# A nanobody against the acid stress chaperone HdeA

The surface of HdeA covered by this nanobody was made up of helical stretches, a loop between them and the tail of the chain. It mixed nonpolar side chains with acidic and basic ones, and offered backbone groups for hydrogen bonding. Every structure and outcome described here was computed, and none was measured.

The sequence of the bacterial target was: MKYLIMLLSLAALSLPAAAADQNSADEMEIFTDNAENCIHFAGEWDVSLPADQKKDIKKALDETCPPAKEQQKVLREKYRNDPDMLAKINEFDLGQ

The starting nanobody was: QVQLQESGGGLVQAGGSLRLSCAASGRTSSINNMGWYRQAPGKEREFVATINWGGSTNYADSVKGRFTISRDNAKNTVYLQMNSLKPEDTAVYYCAATTIEFDDGSTTATFEDYWGQGTQVTVSS

Here is the predicted structure of the unmutated complex.
């Protein structure tokens, strides 16, 4: 989360609207990356995998699925009046 | 806790077809993936096919092109369509499922694997 590390003078040139648009793009990207990884690693699980592979997959799921679920909840509330954004957010089925 | 019940096994001639079903009951909303495994006499249990909640499938090389796994989410049931059967396919076929749950506020997932009782498939030459 270092987009603000553009700390440089250019960040000072950023208009409030431009900074807000960049923040929205960054948060959707972080959410999308976590959600895609969560779905990917859940799909790799197989009851017959060796224990060390199961452990690696569990670690990846723990790192991506809980953050994605929380991000999805927050983004749904933030964009509750924006149908196009909600469609993008709801594209991901992260289970219950 | 998930319960799995296989059906559809039986005796078939080589070249024939069978369709296995696996019905899931209990806490089915947490099922992440389901699959089929088989065990021939004197051999270790081996992977046959899996399908995840998104519909992605994976197959053992020995069954690719002959077997098809599919799912009916409304019925919580997974199917294995077995075509062009060979005597080497003779085995007890087991359904398995993995549940994944995330508690609110938790940073860790809980995984549980469940197995059915198995259904016999016998392919005669």
């Amino acid at each position: 989360m270092k987009y603000l590390i553009m700390l440089l003078s250019l960040a000072a040139l950023s208009l409030p609207a431009a900074a807000a648009d960049q923040n929205s793009a960054d948060e959707m990207e972080i959410f999308t990356d976590n959600a895609e990884n969560c779905i990917h690693f859940a799909g790799e699980w197989d009851v017959s995998l060796p224990a060390d592979q199961k452990k690696d997959i569990k670690k990846a799921l723990d790192e991506t699925c809980p953050p994605a679920k929380e991000q999805q909840k927050v983004l749904r509330e933030k964009y509750r009046n924006d149908p196009d954004m909600l469609a993008k957010i709801n594209e991901f089925d992260l289970g219950q | 806790q998930v319960q799995l019940q296989e059906s559809g096994g039986g005796l078939v001639q080589a070249g024939g077809s069978l369709r296995l079903s696996c019905a899931a009951s209990g806490r089915t909303s947490s099922i992440n993936n389901m699959g089929w495994y088989r065990q021939a006499p004197g051999k270790e249990r081996e992977f046959v096919a899996t399908i995840n909640w998104g519909g992605s499938t994976n197959y053992a090389d020995s069954v690719k092109g002959r077997f098809t796994i599919s799912r009916d989410n409304a019925k919580n049931t997974v199917y294995l369509q077995m075509n062009s059967l060979k005597p080497e396919d003779t085995a007890v076929y087991y359904c398995a499922a993995t549940t994944i749950e995330f508690d609110d506020g938790s940073t860790t997932a809980t995984f549980e694997d469940y197995w059915g009782q198995g259904t016999q498939v016998t392919v005669s030459s």

Residues were numbered sequentially along each chain, without an antibody numbering scheme. Each candidate was made by replacing residues in the incumbent, the best nanobody up to that point. The starting design had no reliably predicted position on HdeA.

1. Phe111 to Ile, in the third binding loop (CDR3), was predicted to be strongly affinity-enhancing. The nanobody now took up a defined position, with Ile111 resting against target Trp45 and Lys58. Both side chains are nonpolar, so the difference probably lay in shape: compact, branched isoleucine may have fitted between the indole ring and the lysine's hydrocarbon stem where a phenyl ring could not. This candidate became the incumbent.

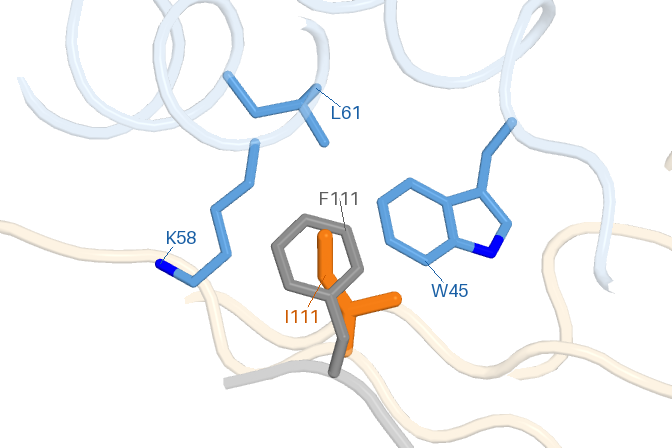
Phe111 to Ile beside target Trp45, Lys58 and Leu61, with the old side chain in gray, the new one in orange and target residues in blue. Dashes in these pictures mark polar contacts in a single prediction; the discussion ignores those that don't recur across predictions.

2. For Thr50 to Ala, in CDR2, binding was expected to hold about level. The threonine had only grazed target Asp46, and alanine made no lasting contact. The lost hydroxyl apparently contributed little, and the incumbent was kept.

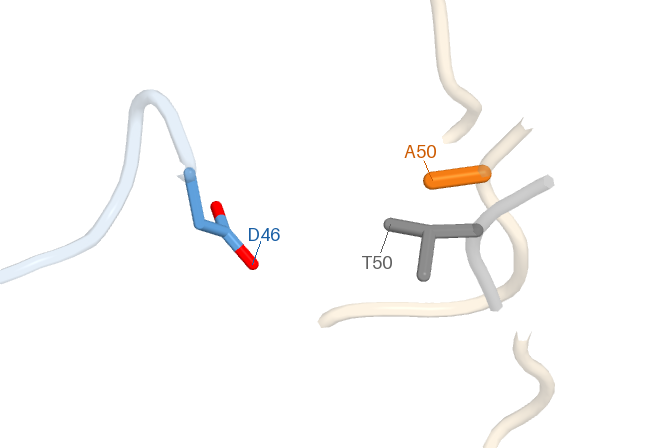
Thr50 to Ala near target Asp46.

3. Once Asn33 to Asp, Ala97 to Gly, Ala109 to Lys and Ile111 to Phe were made, the modelled interaction was severely undermined. In the incumbent, Asn33 of CDR1 had hydrogen-bonded to the backbone of target Trp45, Ala97 had brushed target Val47, and the Ala109 backbone had bonded to target Lys58 and Asp62. The candidate could not be placed with confidence. The return of Phe111 might have been enough to cause this, leaving the other replacements unjudged.

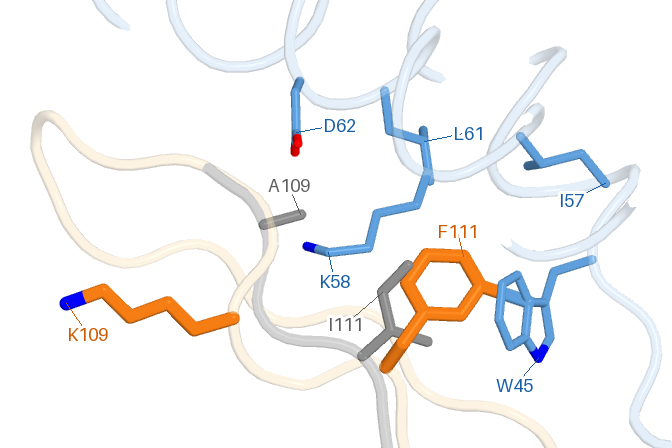
Ile111 to Phe and Ala109 to Lys, with target Trp45, Lys58, Leu61 and Asp62.

4. Predicted binding after Ile111 to Tyr was much weaker. The isoleucine's fit against target Trp45 and Lys58 gave way to an uncertain complex. Tyrosine and phenylalanine had now behaved alike, which suggested that this site accommodated an aromatic ring poorly, with or without a hydroxyl.

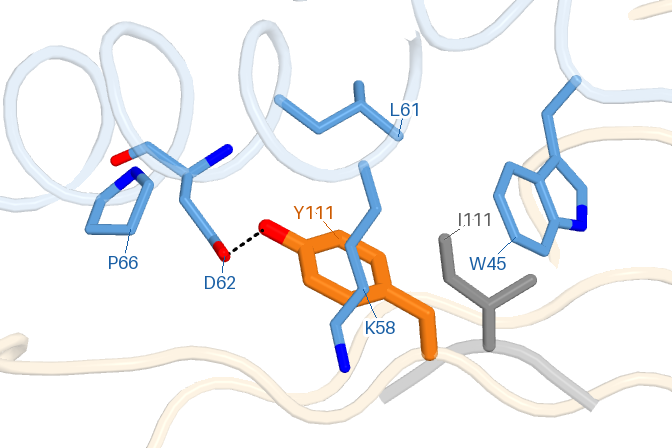
Ile111 to Tyr, with target Trp45, Lys58 and Leu61.

5. Asn32 to Lys, Trp53 to Arg, Thr98 to Phe and Thr107 to Ser together produced far weaker computed binding. Asn32 had lain against target Ala42 and bonded to its backbone, while Trp53 had met target Asp93, Thr98 had leaned on target Trp45, and Thr107 had skimmed target Asp62 and Pro66. No dependable arrangement remained. Larger side chains at binder positions 32 and 98 may have crowded the interface, although neither was tested alone.

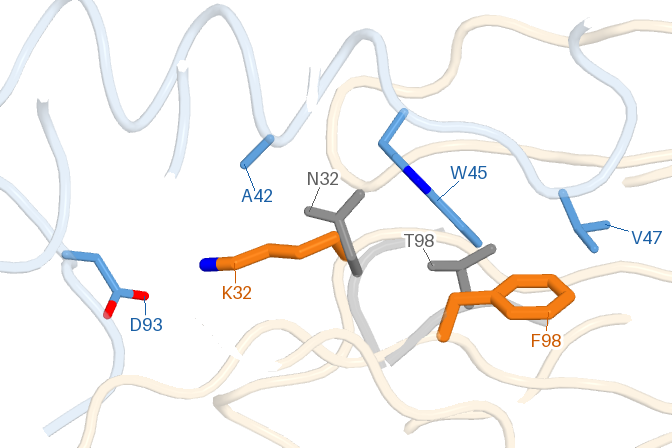
Thr98 to Phe and Asn32 to Lys, with target Ala42, Trp45, Val47 and Asp93.

6. The combination of Asn32 to Arg, Thr98 to Arg, Asp104 to Lys and Asp113 to Leu was predicted to be strongly affinity-reducing. The complex became ill defined. Asp104 had made no steady contact, but Asp113 had formed a salt bridge with target Lys54 and a hydrogen bond to target Trp45, neither of which leucine can supply. The arginines also added bulk and charge where short side chains had met target Ala42 and Trp45. Either change in chemistry could have contributed.

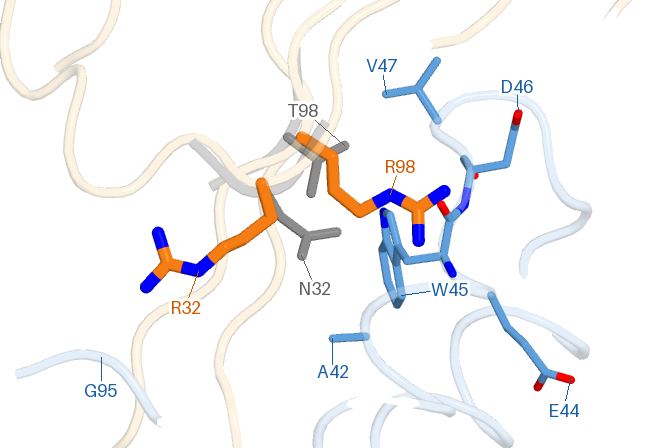
Asn32 to Arg and Thr98 to Arg, superimposed on the earlier design's pose, with target Ala42, Glu44, Trp45 and Asp46.

7. For Asn33 to Leu, Trp53 to Arg, Asp104 to Asn and Thr107 to Lys, binding was expected to fall. Arg53 gained a salt bridge with target Asp93 and touched target Gly95, while Asn104 and Lys107 made only glancing contacts around target Pro66. Leu33, lacking an amide, lost the hydrogen bond to the backbone of target Trp45. That loss may have outweighed the new charge pair.

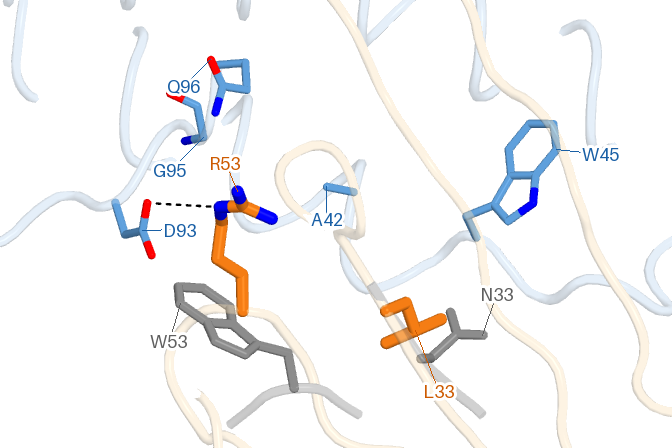
Trp53 to Arg and Asn33 to Leu, with target Trp45, Asp93 and Gly95.

8. With Asn33 to Phe, Thr98 to Val, Phe102 to Tyr and Asp113 to Leu in place, the predicted interaction was greatly weakened. No convincing complex emerged. Phe102 had rested on target Cys65 and Lys69, and the other three residues had all engaged target Trp45. Stripping their polar groups from around that tryptophan was a plausible cause, but the individual effects could not be separated.

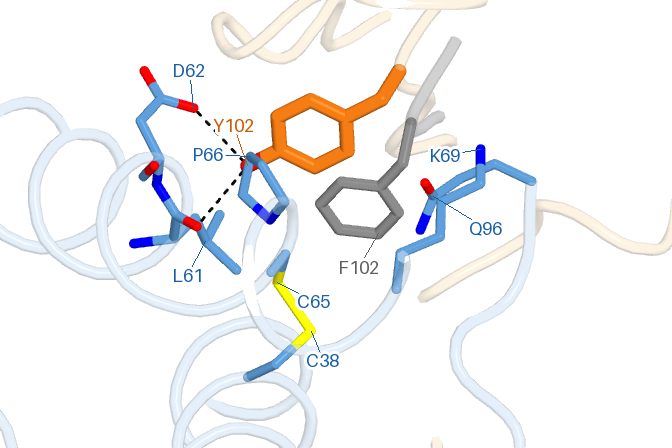
Phe102 to Tyr, with target Cys65, Pro66 and Lys69.

9. Modelled binding after Ser29 to Gln, in CDR1, was about the same. Neither side chain kept in contact with HdeA, so the longer amide evidently found nothing useful to reach. Ser29 was retained.

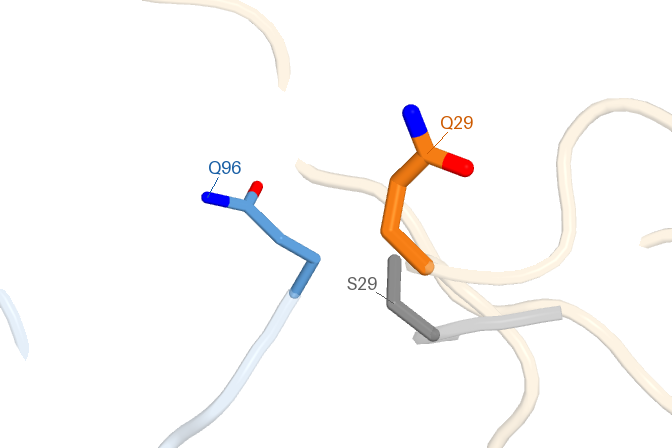
Ser29 to Gln, with target Gln96.

10. Asn32 to Lys, Ile100 to Val, Thr107 to Ser and Ile111 to Phe yielded much weaker predicted binding. Asn32 and Ile100 had both lain against target Ala42, whereas Thr107 had been peripheral. The nanobody lost its defined position, as it had whenever a ring replaced the isoleucine beside target Trp45 and Lys58, so little could be learned about the other replacements.

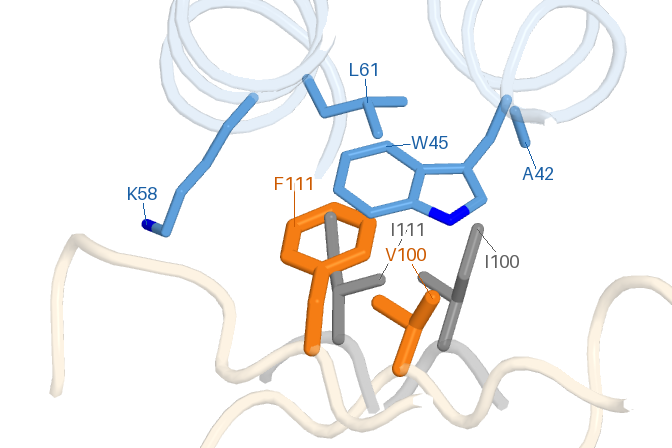
Ile111 to Phe and Ile100 to Val, with target Ala42, Trp45, Lys58 and Leu61.

11. Thr108 to Asn, in CDR3, was computed to be roughly affinity-neutral. Threonine had sat against target Asp62, while asparagine only brushed target Lys58 and Asp62. Close packing by this side chain therefore seemed dispensable, and the incumbent stood.

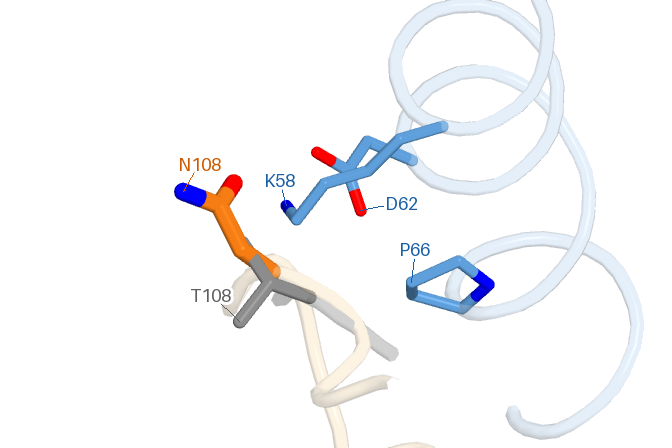
Thr108 to Asn, with target Lys58, Asp62 and Pro66.

12. For Trp53 to Arg, Ile100 to Val, Thr108 to Pro and Ile111 to Phe, binding was expected to fall sharply. The first three positions had touched target Asp93, Ala42 and Asp62, respectively, but the candidate's placement was too uncertain to assign contacts. Proline might have distorted CDR3, although the restored Phe111 again offered the simplest explanation.

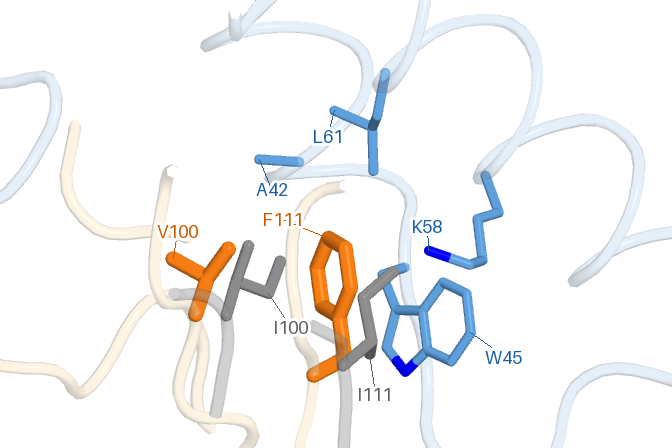
Target Ala42, Trp45, Lys58 and Leu61 around the replacements Ile111 to Phe and Ile100 to Val.

13. Once Trp53 to Ser was made, the modelled interaction was essentially preserved. The tryptophan in CDR2 had leaned on target Asp93, and serine made no persistent contact. An indole against a carboxylate had apparently been worth little, despite its size. The incumbent was unchanged.

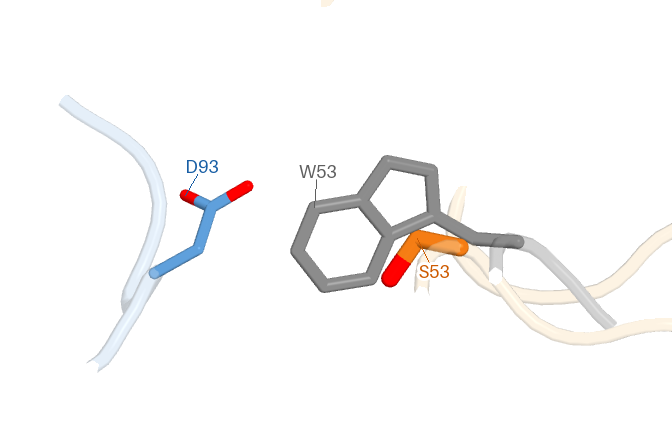
Trp53 to Ser near target Asp93.

14. Predicted binding after Phe102 to Tyr alone was stronger. The ring kept its contacts with target Cys65 and Lys69 and added target Pro66. Tyr102 also hydrogen-bonded to the backbone of target Leu61 and Asp62, and to the latter's side chain. Nearby, Thr107 settled against target Pro66 as Thr108 drew away from target Asp62. The hydroxyl probably helped by adding polar bonds while preserving the ring's fit, a benefit that had not shown among the replacements of candidate 8. This design became the incumbent.

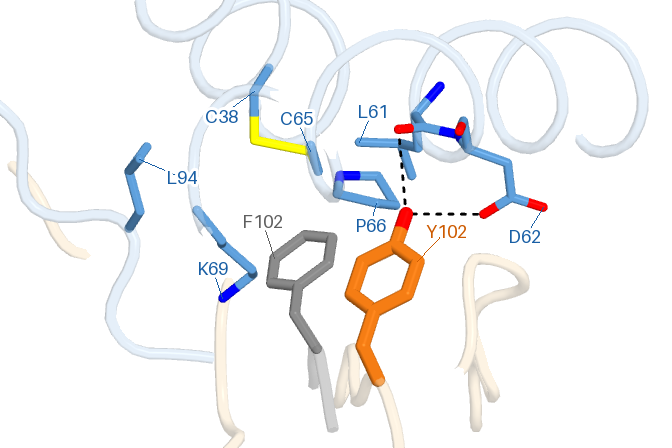
Phe102 to Tyr, with target Leu61, Asp62, Cys65, Pro66 and Lys69.

15. Ala109 to Lys produced far weaker computed binding. Alanine had engaged target Lys58 and Asp62 through its backbone, and with lysine no reliable complex was found. Backbone hydrogen bonds require a close approach, which a long, charged side chain may have prevented even with an aspartate nearby.

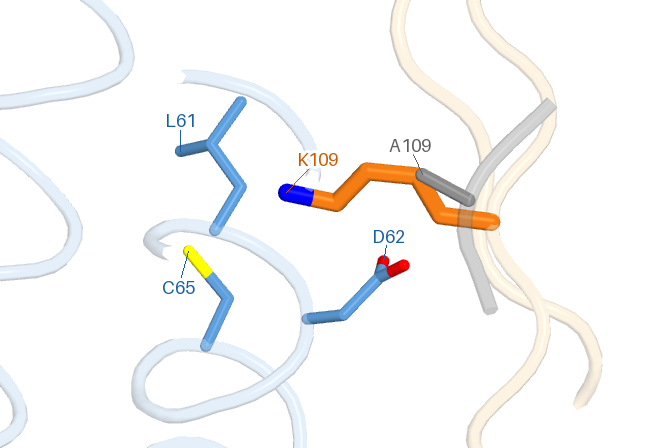
Ala109 to Lys, with target Leu61, Asp62 and Cys65.

16. Ala109 to Asn was predicted to be affinity-reducing. Asparagine kept the backbone bonds and added hydrogen bonds to target Asp62 and the backbone of target Leu61. Asp104 also gained a salt bridge with target Lys73, and Thr108 returned to target Asp62. However, Tyr102 lost its bonds to the backbone of target Leu61 and Asp62, and Asn33 lost one to that of target Ala42. The new amide may have competed with Tyr102 for the same partners.

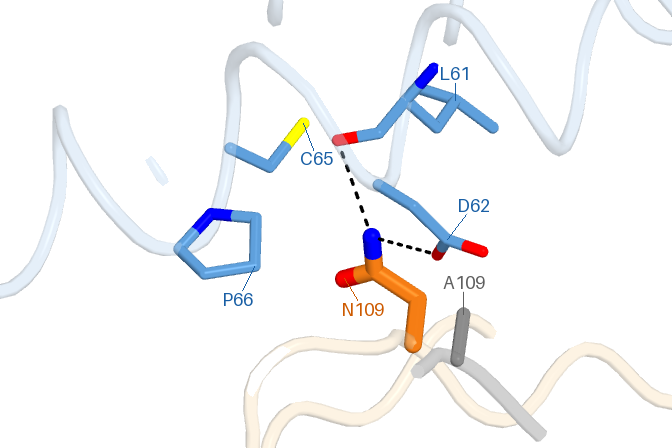
Ala109 to Asn, with target Leu61, Asp62, Cys65 and Pro66.

17. For Asn33 to Tyr, Ala97 to Met, Ile100 to Tyr and Asp113 to Met, binding was expected to drop steeply. The nanobody had no settled position. The replacements removed the amide that had bonded to the backbone of target Ala42 and Trp45, and the carboxylate paired with target Lys54. They also enlarged the side chains beside target Val47 and Ala42. Lost polar bonds and crowding were both plausible causes.

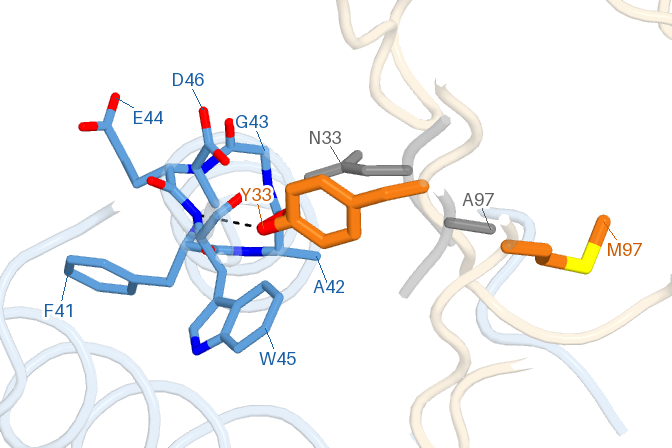
Asn33 to Tyr and Ala97 to Met, with target Ala42, Trp45 and Asp46.

18. Once Trp53 to Arg, Ile100 to Leu, Ser106 to Gly and Ala109 to Val were made, the predicted interaction was strengthened. Val109 kept the backbone bonds and added packing against target Lys58 and Pro66. Arg53 turned a hydrogen bond with target Asp93 into a salt bridge, and Leu100 met target Leu61 where isoleucine had met Ala42. Gly106, like serine, only skimmed target Pro66. Tyr102 reached Leu94 and Gln96 in the target's tail, bonding to the Leu94 backbone in place of that of Leu61. Asn32 lost its packing with target Ala42, and Thr98 a hydrogen bond to target Trp45. Better nonpolar fit and the charge pair may both have helped, but no single replacement could be credited. All four passed into the new incumbent.

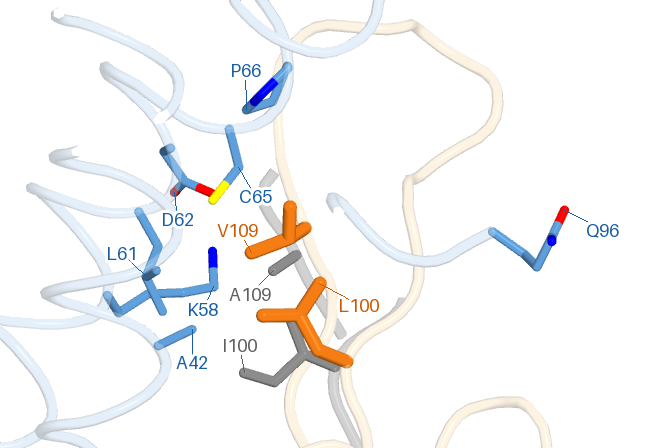
Ala109 to Val and Ile100 to Leu, with target Ala42, Lys58, Leu61, Asp62 and Pro66.

19. Modelled binding after Val109 to Arg was much weaker. Arginine held no steady contact, forfeiting valine's packing and its backbone bonds to target Lys58 and Asp62. Leu100 parted from target Leu61 and Tyr102 from target Leu94, although Thr98 regained its bond to target Trp45. As with lysine, a long cationic side chain seemed to keep this part of CDR3 from seating.

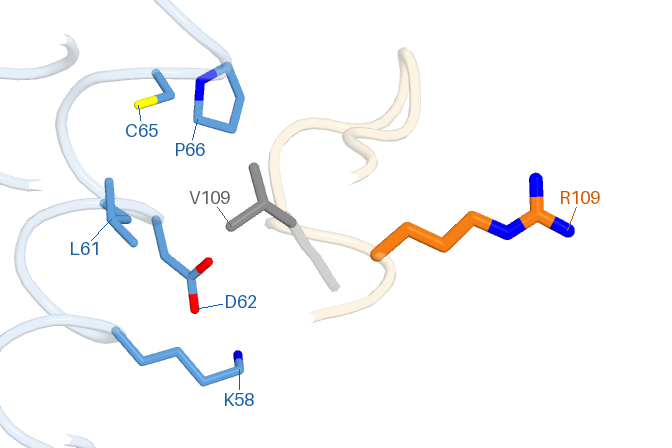
Val109 to Arg, with target Lys58, Leu61, Asp62 and Pro66.

Candidate 18 was the best design overall, with a confidently modelled interface and far better predicted binding than the start. It carried the new residues Arg53, Leu100, Tyr102, Gly106, Val109 and Ile111.

Its sequence was: QVQLQESGGGLVQAGGSLRLSCAASGRTSSINNMGWYRQAPGKEREFVATINRGGSTNYADSVKGRFTISRDNAKNTVYLQMNSLKPEDTAVYYCAATTLEYDDGGTTVTIEDYWGQGTQVTVSS

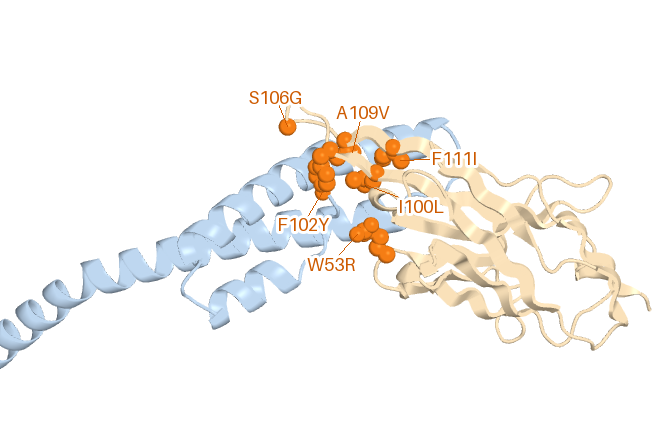
The final complex, with HdeA in pale blue, the nanobody in pale orange and the side chains that differ from the start as orange spheres.

The predictions favored a binder whose CDR3 lay close against HdeA from Trp45 to Lys69. The clearest preferences, each supported by single replacements, were at binder positions 111, 102 and 109. Position 111 favored a branched aliphatic side chain, isoleucine, against target Trp45, Lys58 and Leu61. Position 102 favored tyrosine, with a ring to cover target Cys65, Pro66 and Lys69 and a hydroxyl to reach the target backbone. Position 109 suited a small nonpolar residue, alanine or valine, that left its own backbone bonded to target Lys58 and Asp62.

Short polar residues supported this core. Asn32 and Asn33 bonded to the target backbone, Thr98 met target Trp45, and Asp113 paired with target Lys54. The predictions favored keeping them, although they were only ever replaced in combinations, and the support for Leu100 and Arg53 was similarly indirect. Tyr37, Ala96 and Trp115 of the binder covered the target loop around Val47 but were never varied. Binder positions 29, 50, 53 and 108 tolerated the single replacements tried.

The predictions disfavored aromatic rings at binder position 111 and long cationic side chains at 109. They also disfavored asparagine at 109, whose extra hydrogen bonds appeared to come at the expense of those the interface already had.